A tyrosine on one of the target's helices marks this site, with the starting binder's second and third helices packed against it. The target is restriction endonuclease subunit S from Mycoplasmopsis felis, possibly a single domain of it, and the binder is an 80-residue miniprotein.

Target sequence: MKKVLVPRVRFKGFDEVWEQDNIGEVFELTRGEVLSQRKIRNKKMGEYIYPVFSSQTLNNGLLGFYNNFLFKNSITWTTDGANAGTVLYRDGLFYATNVCGVMLQKTSIKPSSYFAHEINVKVKRHVIKAGNPKLMINVLREVLINFSKNKLLSFPVKEKNKRFRP

Starting binder: MEKKIKDYSKAELKEMLRTGALKMAKELGFEITEKQISFLFSVLRNQFPNAPDAPIDDFKKTMDKIIADFFEKAIEMLKQ

Here is the predicted structure of the unmutated complex.
Amino acid sequence: MKKVLVPRVRFKGFDEVWEQDNIGEVFELTRGEVLSQRKIRNKKMGEYIYPVFSSQTLNNGLLGFYNNFLFKNSITWTTDGANAGTVLYRDGLFYATNVCGVMLQKTSIKPSSYFAHEINVKVKRHVIKAGNPKLMINVLREVLINFSKNKLLSFPVKEKNKRFRP
Amino acid sequence: MEKKIKDYSKAELKEMLRTGALKMAKELGFEITEKQISFLFSVLRNQFPNAPDAPIDDFKKTMDKIIADFFEKAIEMLKQ
């Protein structure tokens, strides 16, 4: 059930309603599929044009290129390893390995760099550090995020009100 | 010769964003504040958490989309 918080107008001139819900209610959480390293190319060539993301953050998470894809316009997160809990938006078609989590559009709320940014900040404290660091999907599903139908405009655009000027 | 993110200081990278955002704001008849520019920069930087060797063109493409999405939503709100 989606919770509706008391409306808060971030700036004058806009009629915004702020909402809060669990990540799992807003996005469908899944993960990629096993992919052997030898099937991956280190640069785009021929049909190998789709980026492959895994558990790493080095090179913006890019492991290589593959000749097929699993996802489109979605948020990824690293599930395991030293950089577990790295949350990034991926524009376009991509492949993800089984150690890469993916947040898919489930509602009218589209995945975006703005949501990836908020989630990235909020999930760091939930990474289990004992042994191999992990961010568990069941824990992630319960993390609360704030949004409005105008989330990208949570910061003010131009108004005649001076409060938006430093 | 391909420039990489690491070839630019943080200030230089932010100036790229400021320039692009101010240009689009002017073209669309909006103003954008330094606070908004700093927020957009934080969103952009979050997309490259450990990518010093990534091409600067990848950074610029991501930057352009972030800026475009920001103003697209601003326009959508004003059409109410």

All structures and outcomes here are model predictions, untested by experiment. The tyrosine is the target's Tyr114, initially touched by binder residues Phe39, Leu40, Val43 and Ile66. Each round makes replacements in the reference, meaning the best design so far.

Round 1 combines Q36L, F39I and N46D, and predicted binding is greatly reduced. No reliable pose emerges. In the reference, binder Phe39 lies against target Tyr114 and Phe155, while binder Asn46 hydrogen-bonds to target Asn120 and the Val87 backbone. Isoleucine offers no ring and aspartate no hydrogen-bond donor, so either could be responsible.

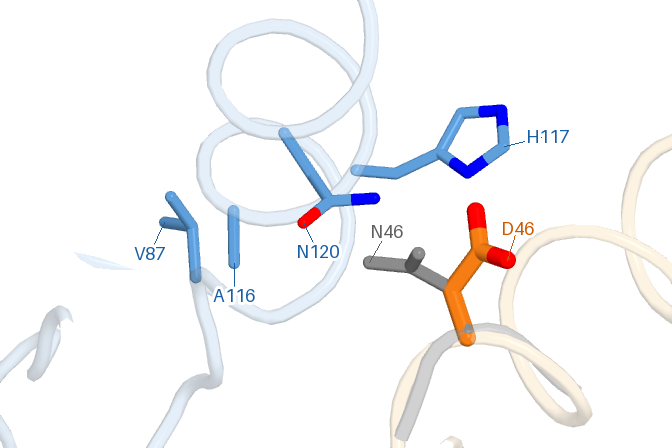
N46D overlaid on the reference pose near target Val87 and Asn120, with the old side chain gray, the new one orange and target residues blue. Throughout, dashed lines are the polar contacts of just the one model drawn; a bond that most other predictions lack is treated as absent in the text.

Round 2, with E34W, Q47S and N50Q, scores far below the reference and cannot be placed with confidence. Binder Gln47 normally rests on target Leu88, Tyr89 and Ser113 and hydrogen-bonds to the Tyr89 backbone. Serine may be too short for this, although the change at Asn50, beside target Thr57, could also matter.

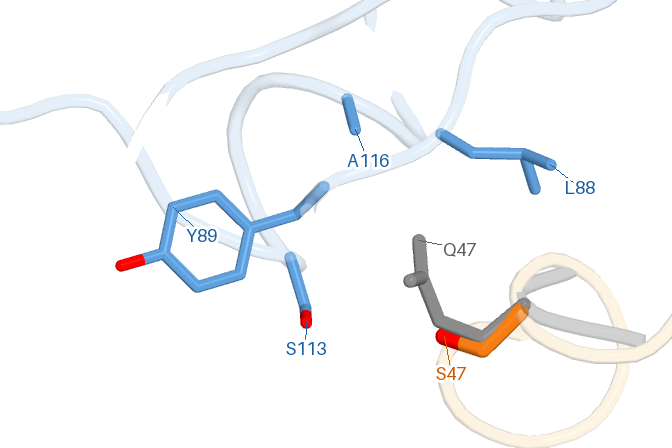
Q47S overlaid on the reference pose near target Leu88, Tyr89 and Ser113.

In round 3, E31K, N46E and F70L are expected to hurt badly. The pose is uncertain. The binder gives up both the Asn46 amide and the Phe70 ring, which covers target Leu153 and Val157, and gains a positive charge near target Arg165.

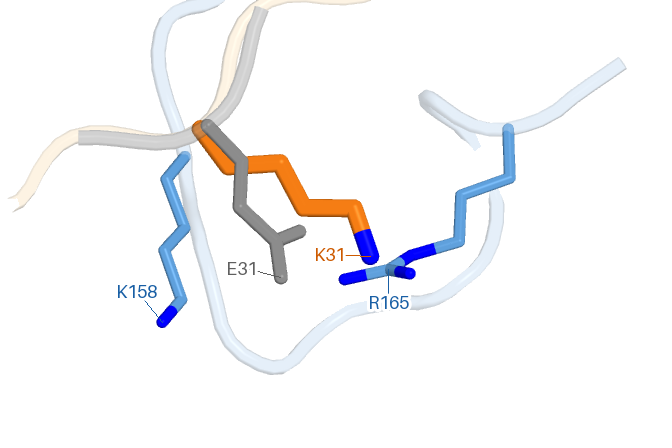
E31K overlaid on the reference pose near target Lys158 and Arg165.

Round 4 makes F70Y alone, and predicted binding is improved. This third-helix ring leaves target Leu153 and Val157 to pack against Tyr114. Tyrosine keeps the aromatic surface, and its hydroxyl may suit a partly exposed position. The variant becomes the reference.

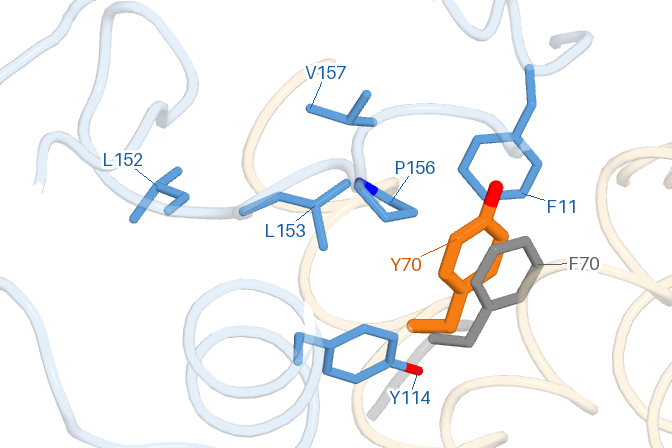
F70Y among target Phe11, Tyr114, Leu153 and Val157.

F48E, in round 5, is expected to give a much weaker binder. The old loop phenylalanine only grazes target Asn60, whereas glutamate hydrogen-bonds to it, and binder Asn50 gains hydrogen bonds too. These contacts do not explain the decline. The ring may support the binder's own loop.

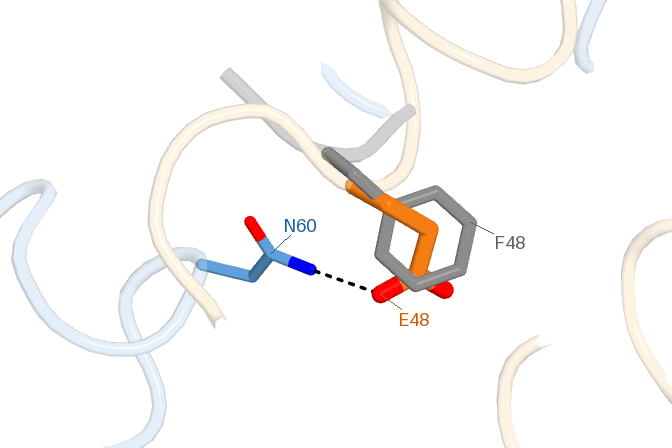
F48E beside target Asn60.

Round 6 tries A74L, and predicted binding is essentially unchanged. Binder Ala74 sits against target Phe11, but with leucine the pose shifts and the side chain merely brushes target Phe155. The added bulk brings no evident benefit and is not kept.

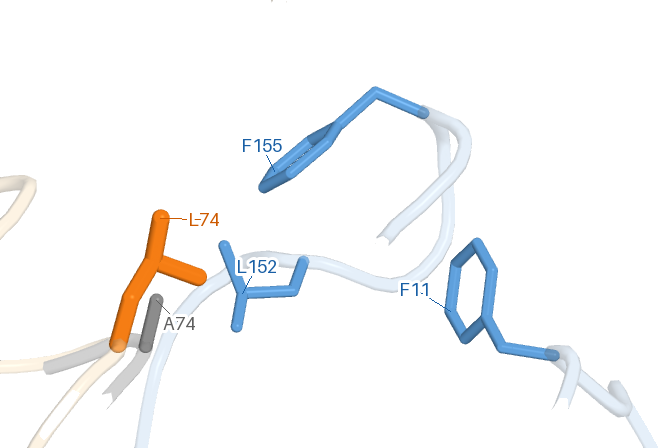
A74L near target Phe11, Leu152 and Phe155.

Round 7 brings L40N, F71Y and L78I, and the design scores far below the reference. It has no dependable pose. Binder Leu40 had touched target Tyr114 and Leu78 had touched target Val9, while Phe71 had no steady partner on the target. The new side chains might disturb either the interface or the packing between the binder's helices.

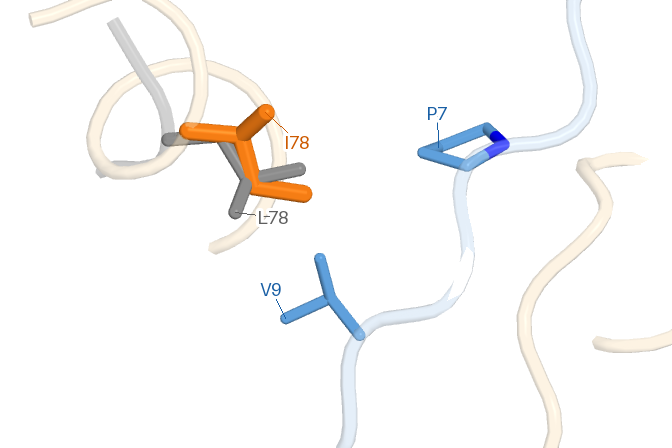
L78I overlaid on the reference pose near target Pro7 and Val9.

With A51I, I66V and Y70K in round 8, predicted binding is sharply reduced. No convincing pose is found. Binder Ile66, on target Ser113, is shortened, the ring against target Tyr114 becomes a charged chain, and bulk is added beside target Asn60. Poorer packing is plausible, but no single replacement can be blamed.

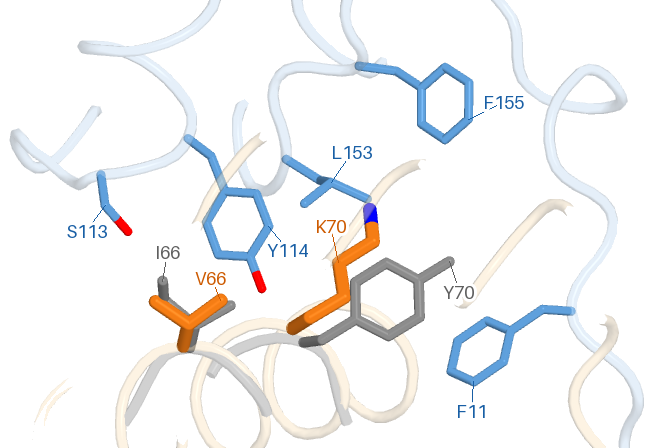
Y70K and I66V overlaid on the reference pose near target Phe11, Ser113 and Tyr114.

Round 9 joins Q47S, P49K and D69F, which together are expected to hurt severely. The placement is again unreliable. Besides shortening Gln47, this set removes binder Pro49, which rests on target Leu88 and probably stiffens the loop. Binder Asp69 had only skimmed target Tyr114.

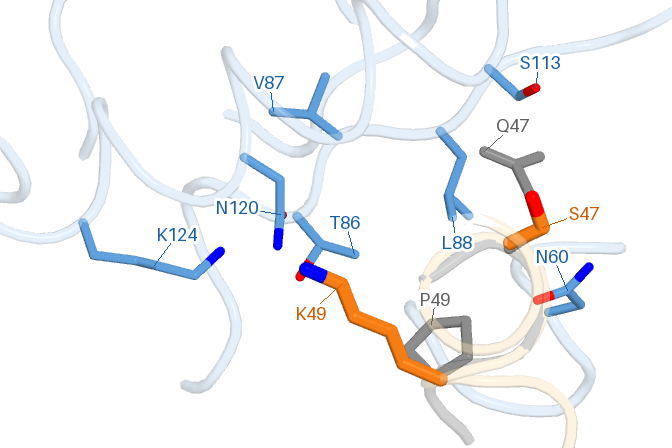
Q47S and P49K overlaid on the reference pose near target Asn60, Leu88 and Ser113.

Round 10 tests N46Q, and a weaker binder is expected. Glutamine still packs against target His117 and Asn120, but trades the hydrogen bonds to Asn120 and the Val87 backbone for one to the His117 backbone. Both side chains end in an amide, so length appears to matter at this second-helix position.

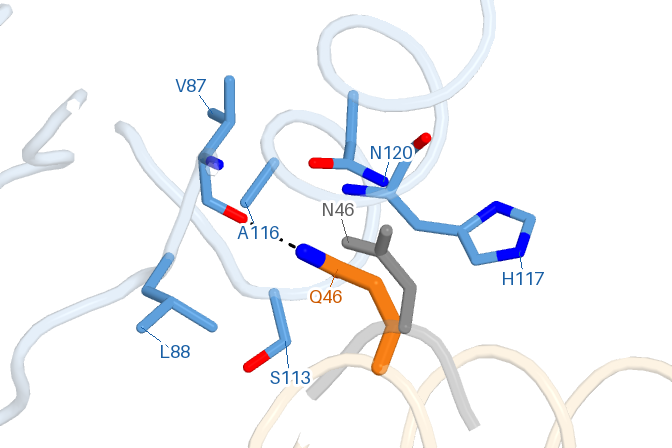
N46Q among target Val87, His117 and Asn120.

Round 11 introduces Q36D, K73H and L78A, and the result scores above the reference. Where binder Lys73 touched target Leu153, histidine also reaches Phe11 and Leu152 and hydrogen-bonds to Asn150. A compact ring with polar nitrogens seems suited to this mixed surface, though its effect is not isolated. Binder Asp36 loses the old glutamine's contact with target Phe11, Ala78 still touches target Val9, and Tyr70 slips off target Tyr114. All three replacements are carried forward.

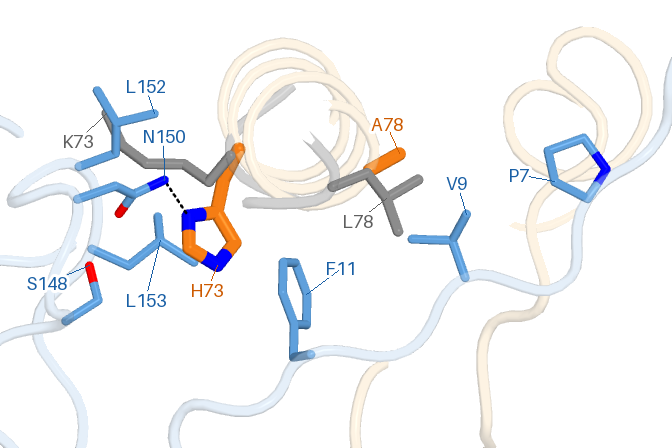
K73H and L78A with target Val9, Phe11, Asn150, Leu152 and Leu153.

In round 12, L40M, P49V and M77R leave predicted binding greatly reduced. The pose shifts, and binder residue 77 moves from target Asn150 to Ser148. Met40 and Val49 only brush the target where leucine and proline had packed. Binder Phe39, Gln47 and Ile66 lose their respective contacts with target Phe155, Leu88 and Ser113, which a new salt bridge from binder Lys65 to target Asp91 apparently cannot offset.

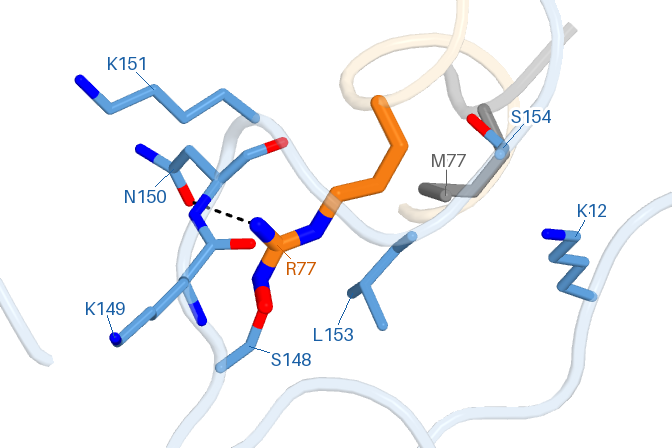
M77R near target Lys12, Ser148 and Asn150.

Round 13 combines M24Q, P49V and M77R, and this variant is expected to be a far weaker binder. It adopts a different pose, with binder Arg77 forming a salt bridge to target Glu19 and a hydrogen bond to the Ser148 backbone. Neither Gln24 nor Val49 steadily touches the target. Good local contacts need not compensate for leaving the original arrangement.

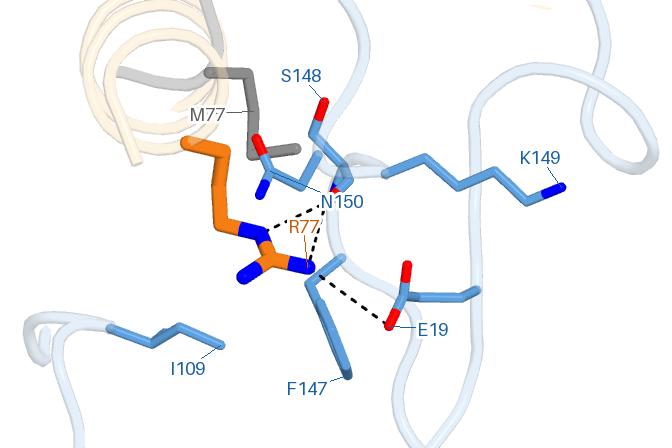
M77R near target Glu19, Phe147 and Ser148, with the old binder overlaid on the new pose.

Q47M stands alone in round 14 and is expected to hurt greatly. No trustworthy pose remains. Methionine is about as long as glutamine but lacks the amide that bonds to the target's Tyr89 backbone, suggesting that filling this space is not enough.

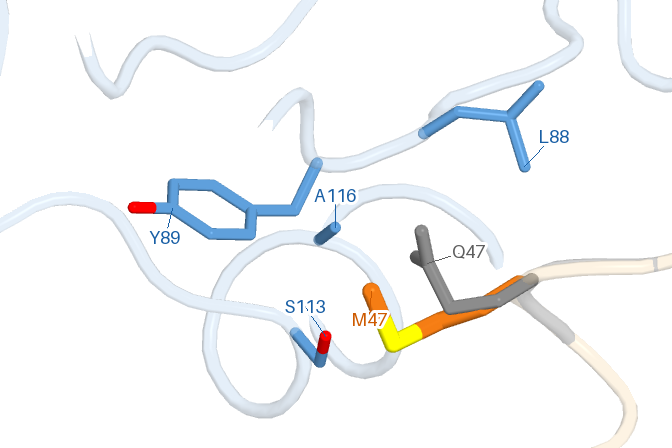
Q47M overlaid on the reference pose near target Leu88, Tyr89 and Ser113.

Round 15, with F30M, N46Y and Y70E, scores far below the reference and has no settled pose. The binder loses the rings that rest on target Val9 and Phe11, the latter to a charged group. Tyrosine at position 46 may also be too large for the space by target His117 and Asn120.

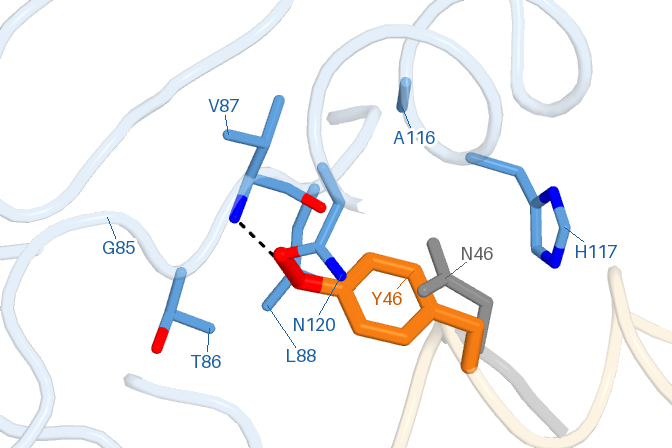
N46Y among target Val87, His117 and Asn120.

For N46H, Q47E and H73N in round 16, predicted binding is heavily reduced. The pose is doubtful, and three hydrogen-bonding binder residues have changed at once. Glutamate keeps the shape of Gln47 but cannot donate a hydrogen bond, and asparagine offers less surface than His73 to target Phe11, Leu152 and Leu153.

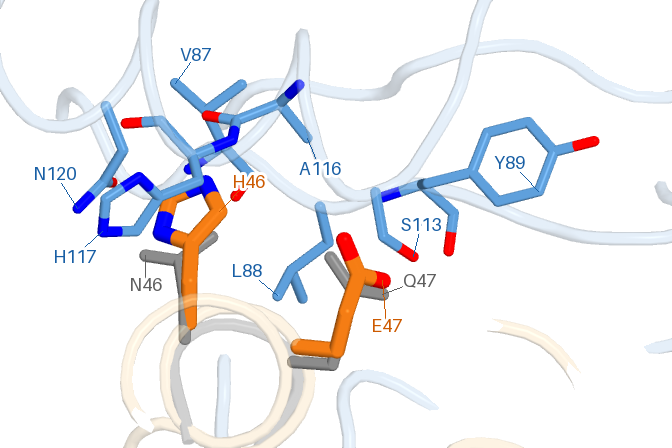
N46H and Q47E overlaid on the reference pose near target Tyr89, His117 and Asn120.

Round 17 makes L40M, M63R and M77R, and a stronger binder is expected. In place of methionine's packing on target Asn150, binder Arg77 forms a salt bridge with target Glu16 and a hydrogen bond to the Lys12 backbone. Met40 only grazes target Tyr114, and Arg63 has no steady target contact. Binder Glu31 gains a backbone hydrogen bond with target Phe11, while Asn46 loses its bond to target Val87. Since M77R also appears in rounds 12 and 13, suspicion there falls on their shared P49V, although neither replacement is tested alone. This variant becomes the reference.

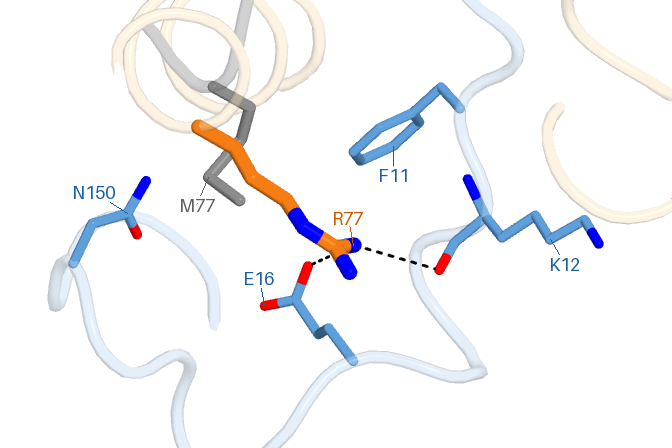
M77R with target Phe11, Lys12, Glu16 and Asn150.

The round 17 design is the best overall. It carries Q36D, L40M, M63R, F70Y, K73H, M77R and L78A, scores far above the starting binder, and has a confidently predicted interface.

Final binder: MEKKIKDYSKAELKEMLRTGALKMAKELGFEITEKDISFMFSVLRNQFPNAPDAPIDDFKKTRDKIIADYFEHAIERAKQ

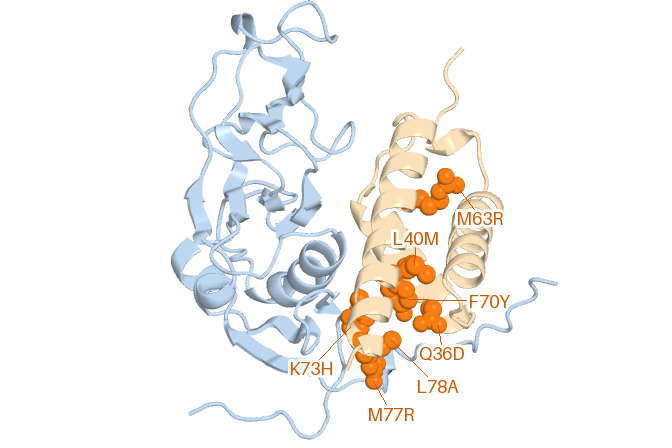
The final complex, with the target pale blue, the binder pale orange and side chains that differ from the start as orange spheres.

The predictions favor a binder that surrounds target Tyr114 with the aromatic and aliphatic side chains of Phe39, Val43, Ile66 and Tyr70. Beside these, they favor precisely sized amides: Asn46 for target Asn120, and Gln47 for the target's Tyr89 backbone. The following loop fares best with Phe48 and Pro49 intact.

On the other flank, the best-scoring design pairs the backbone of binder residues 29 and 31 with target Val9 and Phe11, sets His73 against target Asn150, Leu152 and Leu153, and offers Arg77 to target Glu16. These features are supported only in combination. The models argue most directly against lengthening Asn46, removing the amide of Gln47 or placing an acid at position 48, and they give no reward for extra bulk at position 74.